# Side-chain swaps in a minibinder against ribonuclease VapC

The site on the bacterial ribonuclease VapC poses a problem of mixed chemistry. Its helices and loops place greasy phenylalanines and valines beside positively charged arginines and lysines, so a binder has to cover nonpolar surface while leaving those charges access to water or a polar partner.

Target sequence: MNVVDSSGWIEFFRAGPNGPIFKAVIDDRHRLLVPTLSLFEVCRVLSRKVPDAVVARCLDVMRLGRVVDLTDARAVAAAHVAREHNLAMADAVMLSIAREFNATLWTQDADYAGLAGVRYFPKPSPG

Starting binder, a helical protein of 65 residues: LSEKEKRKIAVNYLVRKIPEDKEFGRQLREAVDDKEKLKKLAVDFLFANPTVNVLRYFIFFFSLL

Computed backbone of the complex, before any changes:
Amino acid sequence: MNVVDSSGWIEFFRAGPNGPIFKAVIDDRHRLLVPTLSLFEVCRVLSRKVPDAVVARCLDVMRLGRVVDLTDARAVAAAHVAREHNLAMADAVMLSIAREFNATLWTQDADYAGLAGVRYFPKPSPG
Amino acid sequence: LSEKEKRKIAVNYLVRKIPEDKEFGRQLREAVDDKEKLKKLAVDFLFANPTVNVLRYFIFFFSLL
């Protein structure tokens, strides 16, 4: 099972330099978990420049994976993860859900670097 | 990069990625100085061509505008 955080989804949608890495994970839809908070974050980021109708299409692509709700139990579990690793709320939710499903978390966010069960791919330098 | 240069890069990118639609390429180049017309052309094309690969080309395009 795999989780892609919002940084990986944005890289995929923008066809950025690490896009092929995230595309390979996203195309394996039967193993793809999609936390509902990733839908929120991708929607918010893309909506700054991308028309709403186009953003809706991106969210439909995300929904081809297994959507995982932020339930009451998951919210509390994420709070423990946030404290354990000194993570921001969104990062802790992603990691907590990945741990619940024994999944690999795929990310470009350095806040996860070195954590167990995380595949971290730093952004290439601009240019 | 200036806003005009970003629009030119964005237009050239789509023309390169969708070379089979010469009329769309012509429309994009004609509209290069009109950001709102570029957006409308892009949205209309995307609705007519709803594949994931086309979607990704247009996300990159919008990110440059």

Every structure and binding outcome here is a computed prediction, with no measurement behind it. Each mutant carries one swap in the binder and is compared with the template, meaning the best design so far. A swap is carried forward only when its mutant becomes the template.

## I59V

With I59V, does the binder become less sticky toward the target?

Prediction: No, it becomes far stickier.

The starting design cannot be placed reliably on the target, whereas the mutant docks with V59, on its fourth helix, against target F13 and R14. Valine keeps isoleucine's branched, nonpolar character with one carbon fewer, which may let the helix sit closer. This mutant becomes the template.

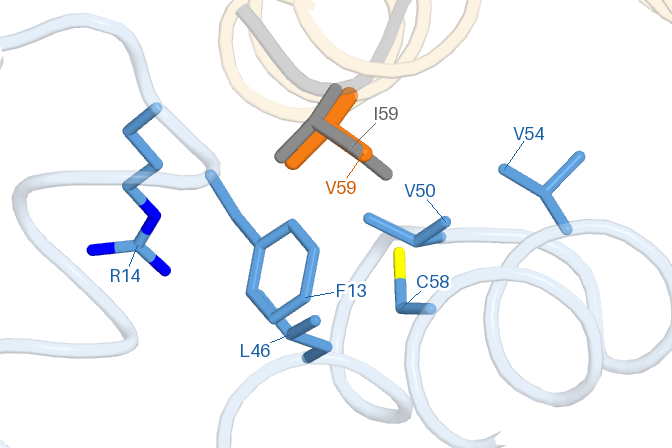
I59V, with the old side chain in gray, the new one in orange and target residues, including F13 and R14, in blue. The close-ups each come from a single predicted structure, whose polar contacts are dashed; the text counts only contacts that most of the models share.

## V43W

Good or bad for binding: V43W?

Prediction: Very bad.

In the template, V43 on the third helix just grazes target P51 and V54. With tryptophan there, the binder has no dependable docking position. The large double ring probably needs more room than this edge of the interface offers, and V43 stays.

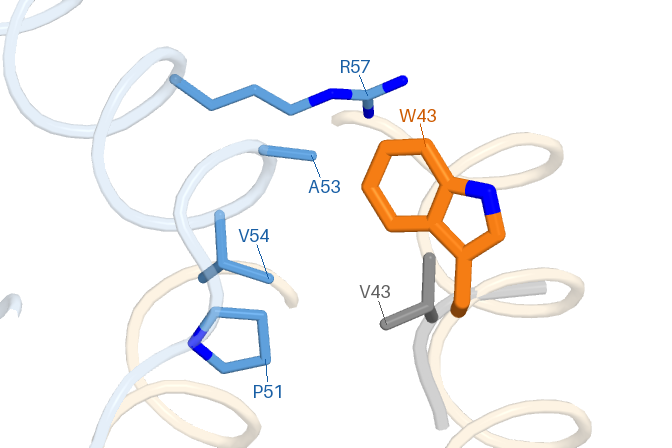
V43W beside target P51, A53, V54 and R57.

## V52A

What is the verdict on V52A: a help, a hindrance, or neither for binding?

Prediction: A hindrance.

V52, on the fourth helix, lightly contacts target F12 and V61, while alanine makes no lasting contact. Binder F62 gains packing against target V54, but that apparently does not make up for it. Even light nonpolar cover seems useful here, and the template keeps valine.

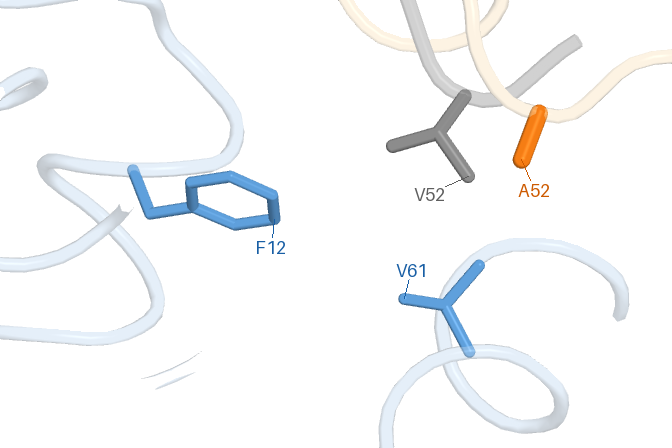
V52A with target F12 and V61.

## L55Y

Should I expect L55Y to boost binding?

Prediction: No, expect a steep decline.

L55, on the fourth helix, rests against target R57 and C58. The tyrosine mutant yields no convincing complex and is set aside. Leucine can nestle against cysteine and the hydrocarbon stem of arginine, where a longer, rigid ring with a polar tip may not fit.

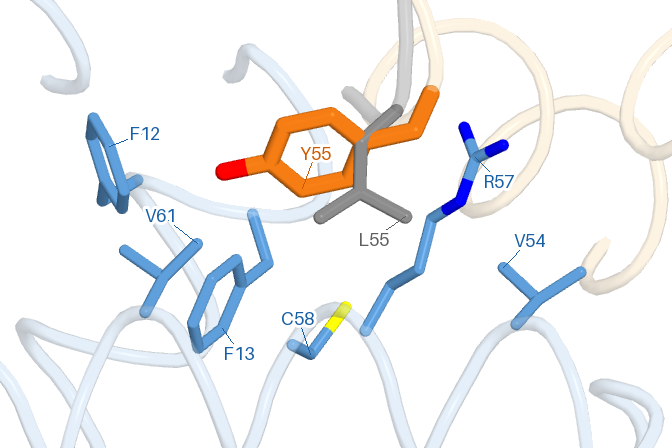
L55Y among target F12, F13, V54, R57, C58 and V61.

## R56K

Might the R56K mutant bind the target more poorly?

Prediction: Yes, much poorer binding is expected.

R56, on the fourth helix, lies against target F12 and hydrogen-bonds to its backbone. Lysine keeps the positive charge, yet the binder's placement becomes uncertain. This suggests that arginine's reach and its flat, hydrogen-donating guanidinium group matter beyond charge alone. R56 stays.

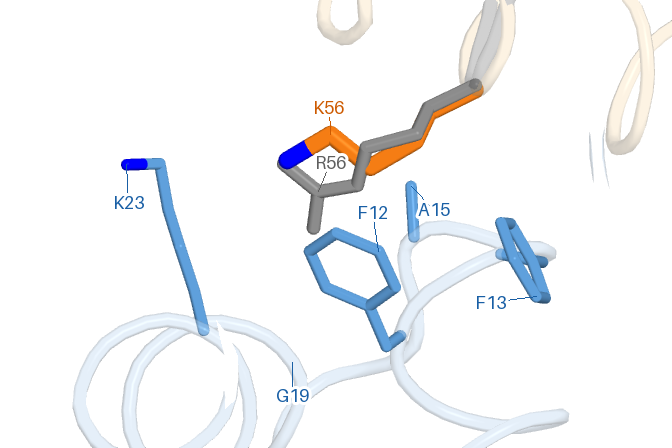
R56K near target F12, F13 and A15.

## R56F

Would you keep the R56F mutant or drop it?

Prediction: Drop it; binding suffers.

Phenylalanine leans on target F12 and F13, but its ring cannot supply arginine's hydrogen bond to the F12 backbone. Binder K6 also ends up near target K49, bringing two positive charges together. Either effect could outweigh the aromatic packing.

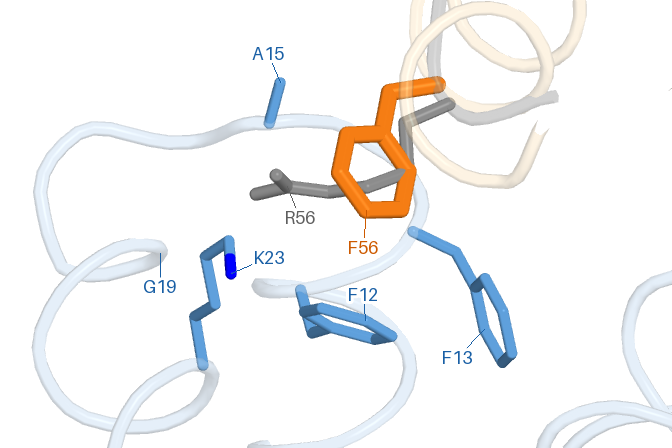
R56F near target F12, F13 and A15.

## F47Q

Does F47Q make the binder less sticky toward the target?

Prediction: No, it is about equally sticky.

In this template, F47 on the third helix has no consistent partner on the target, and glutamine only brushes target R57. Trading a ring for a polar amide plausibly matters little when neither is much engaged. The template retains F47.

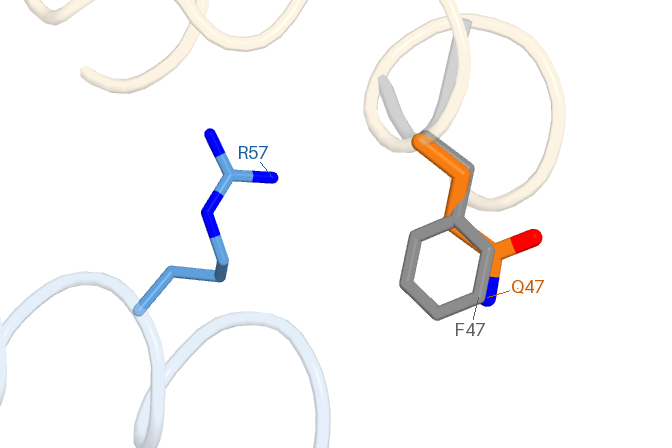
F47Q with target R57.

## F62M

Is F62M good or bad for binding?

Prediction: Bad, by a wide margin.

F62, late in the fourth helix, covers V50 and P51 in a target loop. Methionine is also nonpolar, but the mutant finds no well-defined place on the target. A broad, rigid ring probably covers this loop in a way that a flexible chain cannot, and F62 stays.

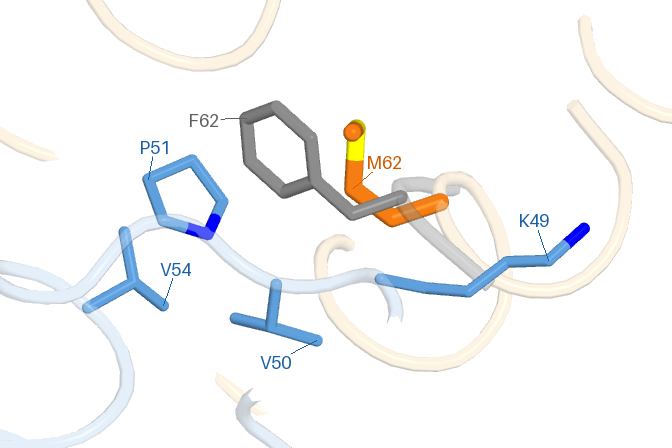
F62M beside target K49, V50, P51 and V54.

## S63D

Is S63D a help, a hindrance, or neither for binding the target?

Prediction: A hindrance.

S63, near the end of the fourth helix, makes a backbone hydrogen bond to target K49. Aspartate preserves it and adds both packing and a salt bridge with target R14, so the contacts do not explain the decline. One possibility is that stripping water from the carboxylate costs more than the ion pair returns. Serine stays.

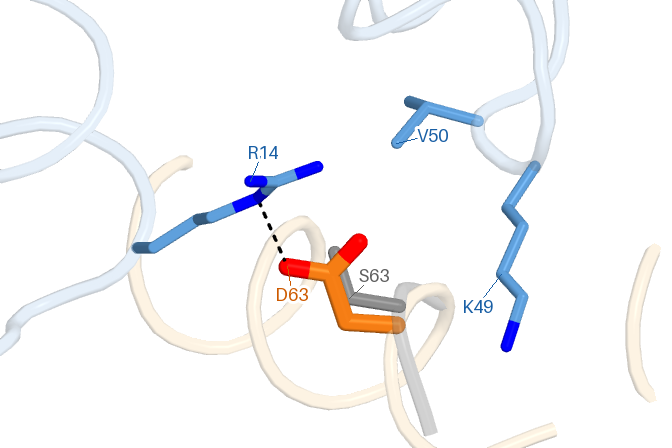
S63D with target R14, K49 and V50.

## F60Q

Should I expect stronger binding from F60Q?

Prediction: Yes, a large boost is likely.

F60, on the fourth helix, only skims target F13 and R14, while glutamine settles against R14. Nearby, binder R56 gains contact with target A15, and binder V59 gives up its packing on target R14. A flexible, neutral amide may be a better neighbor for that arginine than a bulky, underused ring. This mutant becomes the template, carrying I59V and F60Q.

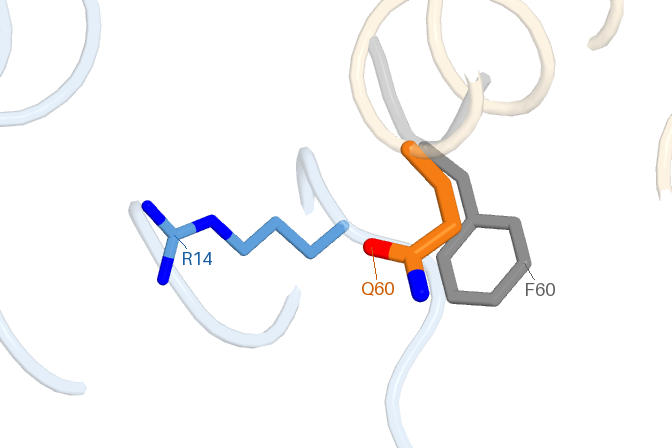
F60Q with target R14.

## R56N

Might R56N be expected to weaken binding?

Prediction: Yes, binding should be far poorer.

Binder R56 now lies against target F12, F13 and A15 and still hydrogen-bonds to the F12 backbone. Asparagine holds on to F13 and A15 but loses both interactions with F12, presumably because it is too short. Binder V59 regains target R14 without rescuing the mutant, and the template is unchanged.

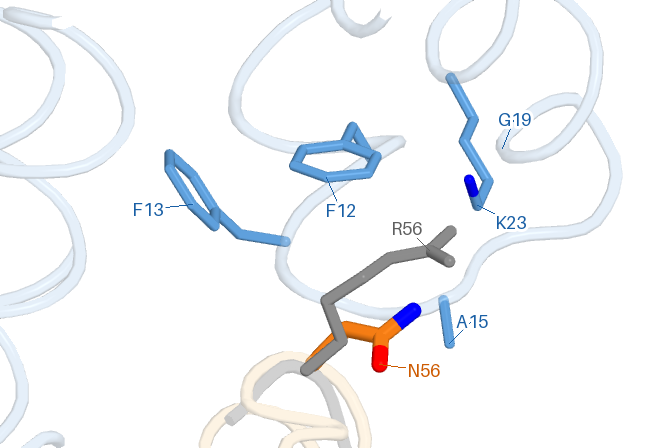
R56N beside target F12, F13 and A15.

## F62G

Would you keep F62G or drop it?

Prediction: Drop it; binding suffers badly.

Glycine removes the ring that covers target V50 and P51, and no trustworthy bound arrangement remains. It may also loosen the binder's helix. Since helix-friendly methionine fares badly here too, loss of the ring is the simpler shared explanation.

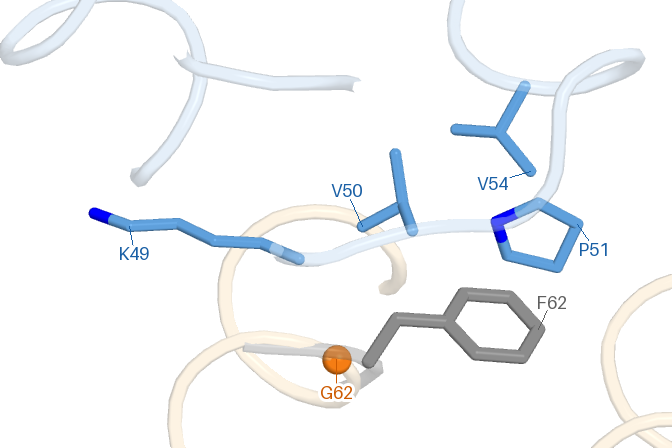
F62G beside target K49, V50, P51 and V54.

## L55R

With L55R, does the binder become less sticky?

Prediction: Yes, far less sticky.

Leucine's packing against target R57 and C58 gives way to a complex that cannot be modelled with confidence. Arginine is longer and would bring a positive charge close to target R57. Repulsion may contribute, though the result with neutral tyrosine suggests that shape or polarity also counts. L55 stays.

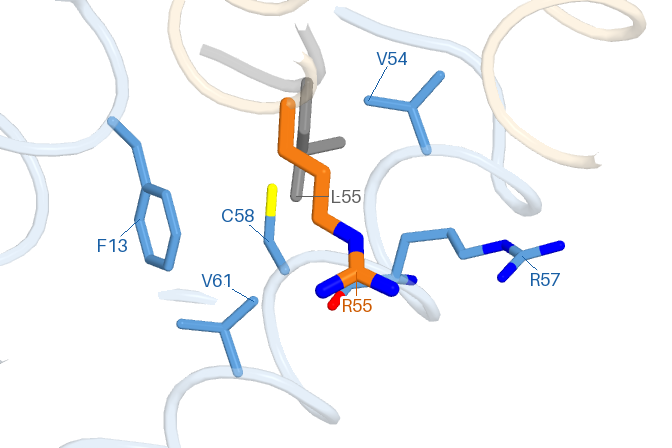
L55R among target F13, V54, R57, C58 and V61.

## L55Y

Good or bad for binding: L55Y in the current template?

Prediction: Very bad.

Leucine still sits against target R57 and C58, and tyrosine again leaves the docking unresolved. The predicted gain from binder Q60 does not offset what looks like a local misfit, so the template keeps leucine.

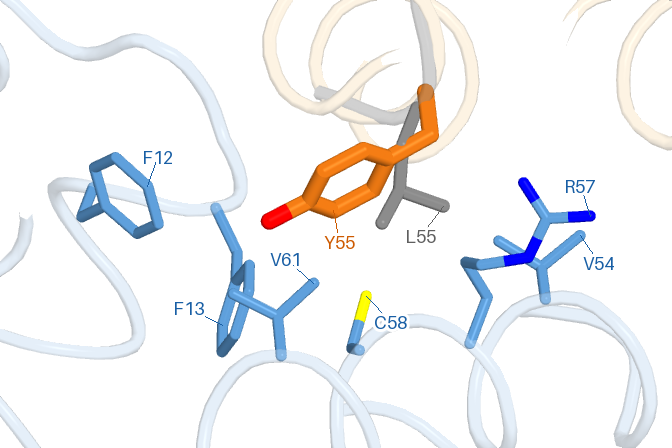
L55Y with target F12, F13, V54, R57, C58 and V61.

## R56K

What is the verdict on R56K in this template: a help, a hindrance, or neither?

Prediction: A major hindrance to binding.

This time the lysine mutant can be placed, which shows what it lacks. It contacts target F12 and F13 but loses A15 and the hydrogen bond to the F12 backbone, while binder V59 picks up target R14. Lysine's single amino group seems unable to reproduce arginine's geometry, and the swap is left behind.

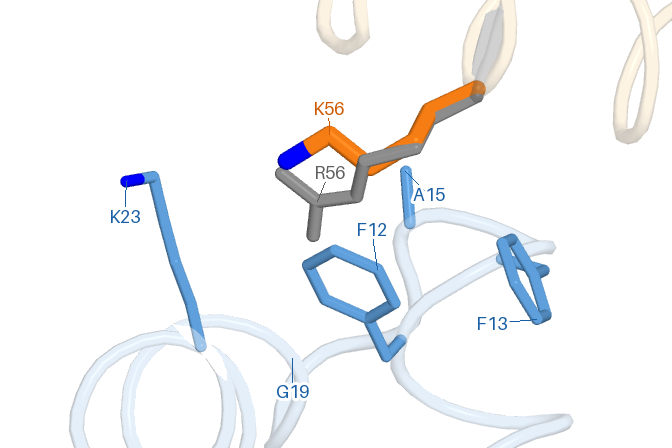
R56K with target F12, F13, A15, G19 and K23.

## R56F

Should I expect R56F to boost this template's binding?

Prediction: No, expect a sharp decline.

The ring meets target F12 and F13, without arginine's hydrogen bond or its contact with target A15. Elsewhere, binder P50 gains a backbone hydrogen bond to target R57, binder V59 meets target R14, and binder V52 comes off target F12, hinting that the binder shifts. R56 stays, as no replacement tried shows its bond to the target backbone.

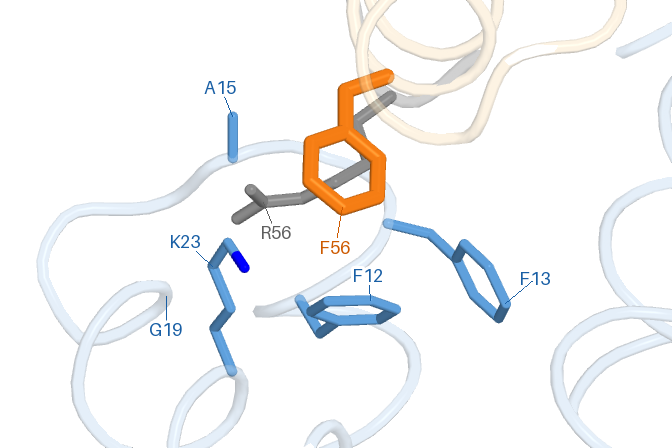
R56F with target F12, F13, A15, G19 and K23.

## L46R

Might the L46R mutant bind more poorly?

Prediction: Yes, far poorer binding is expected.

L46, on the third helix, presses against target V54. Arginine loses that contact and merely grazes target R57. Binder F47, which in this template rests on target A53 and R57, loses both partners. Putting a charge on this nonpolar spot, near a like charge, probably unseats that part of the helix. Leucine stays.

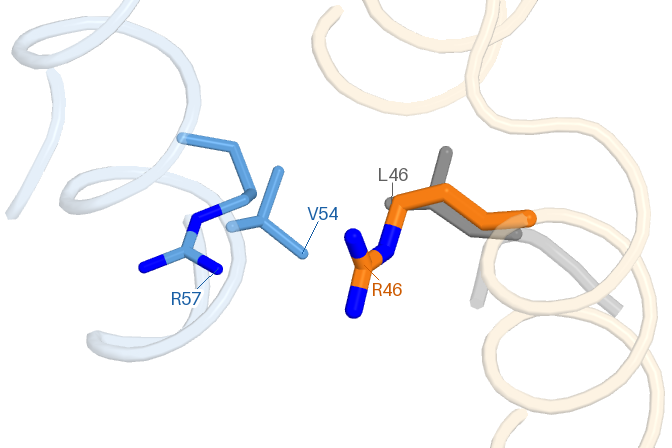
L46R with target V54 and R57.

## P50Q

Keep the P50Q mutant, or drop it?

Prediction: Drop it; binding weakens.

Binder P50 lies in the loop between the third and fourth helices. Proline and glutamine both make only glancing contact with target R57, and binder V59 gains packing on target R14, so the contacts leave the loss unexplained. Proline's rigidity may help hold the loop in shape.

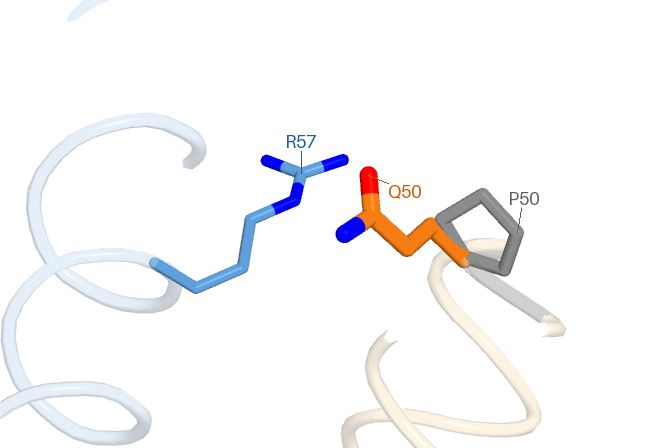
P50Q with target R57.

## F58V

With F58V, does the binder become less sticky toward the target?

Prediction: No, it becomes much stickier.

Despite its size, F58 on the fourth helix makes no sustained contact with the target. Valine tucks against target V54, which binder L46 also covers. The compact side chain seems to fit a space that the ring cannot use. This mutant becomes the template.

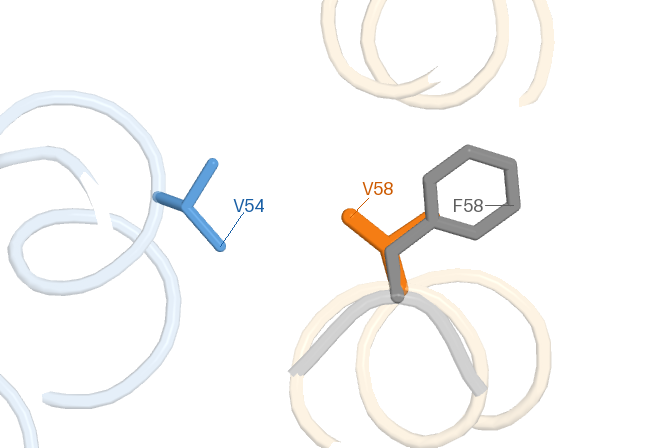
F58V with target V54.

## The resulting design

The best design overall carries I59V, F60Q and F58V. It is predicted to bind far better than the start, with a confidently modelled interface.

Final sequence: LSEKEKRKIAVNYLVRKIPEDKEFGRQLREAVDDKEKLKKLAVDFLFANPTVNVLRYVVQFFSLL

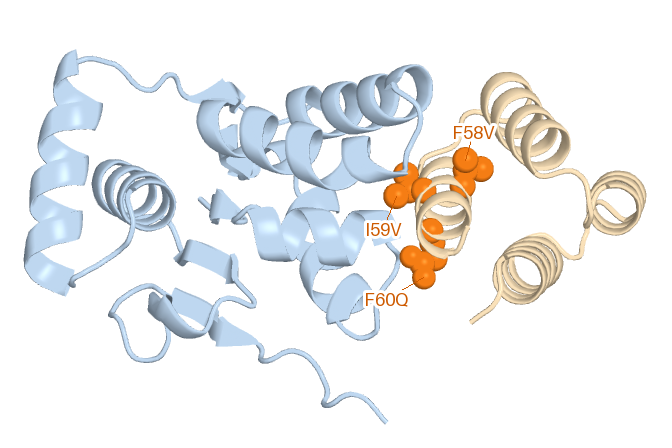
The whole final complex, with the target in pale blue, the binder in pale orange and the side chains that differ from the start as orange spheres.

## What does this target want from a binder?

The predictions favor an interface carried mainly by the binder's fourth helix, where three positions resist every swap tried. Position 56 calls for arginine, which hydrogen-bonds to the backbone of target F12 while lying against F12, F13 and A15. Position 55 calls for leucine against target R57 and C58, and position 62 for phenylalanine over target V50 and P51.

Around these, the models favor compact nonpolar side chains: valines at binder positions 52, 58 and 59, facing target F12, V54 and F13 respectively. Beside target R14 they favor neutral polar residues. In the final design, binder Q60 rests against that arginine, and binder S63 hydrogen-bonds to it while keeping a backbone bond to target K49. The third helix adds L46 on target V54 and F47 on target A53 and R57, although glutamine is tolerated at 47 in an earlier template. Proline is preferred in the connecting loop.

The predictions argue against large rings at binder positions 43, 55, 58 and 60, against positive charge at 46 or 55, and against trimming 52 to alanine. They also caution against choosing by charge alone: lysine does not stand in for arginine at 56, and aspartate at 63 lowers predicted binding despite its salt bridge.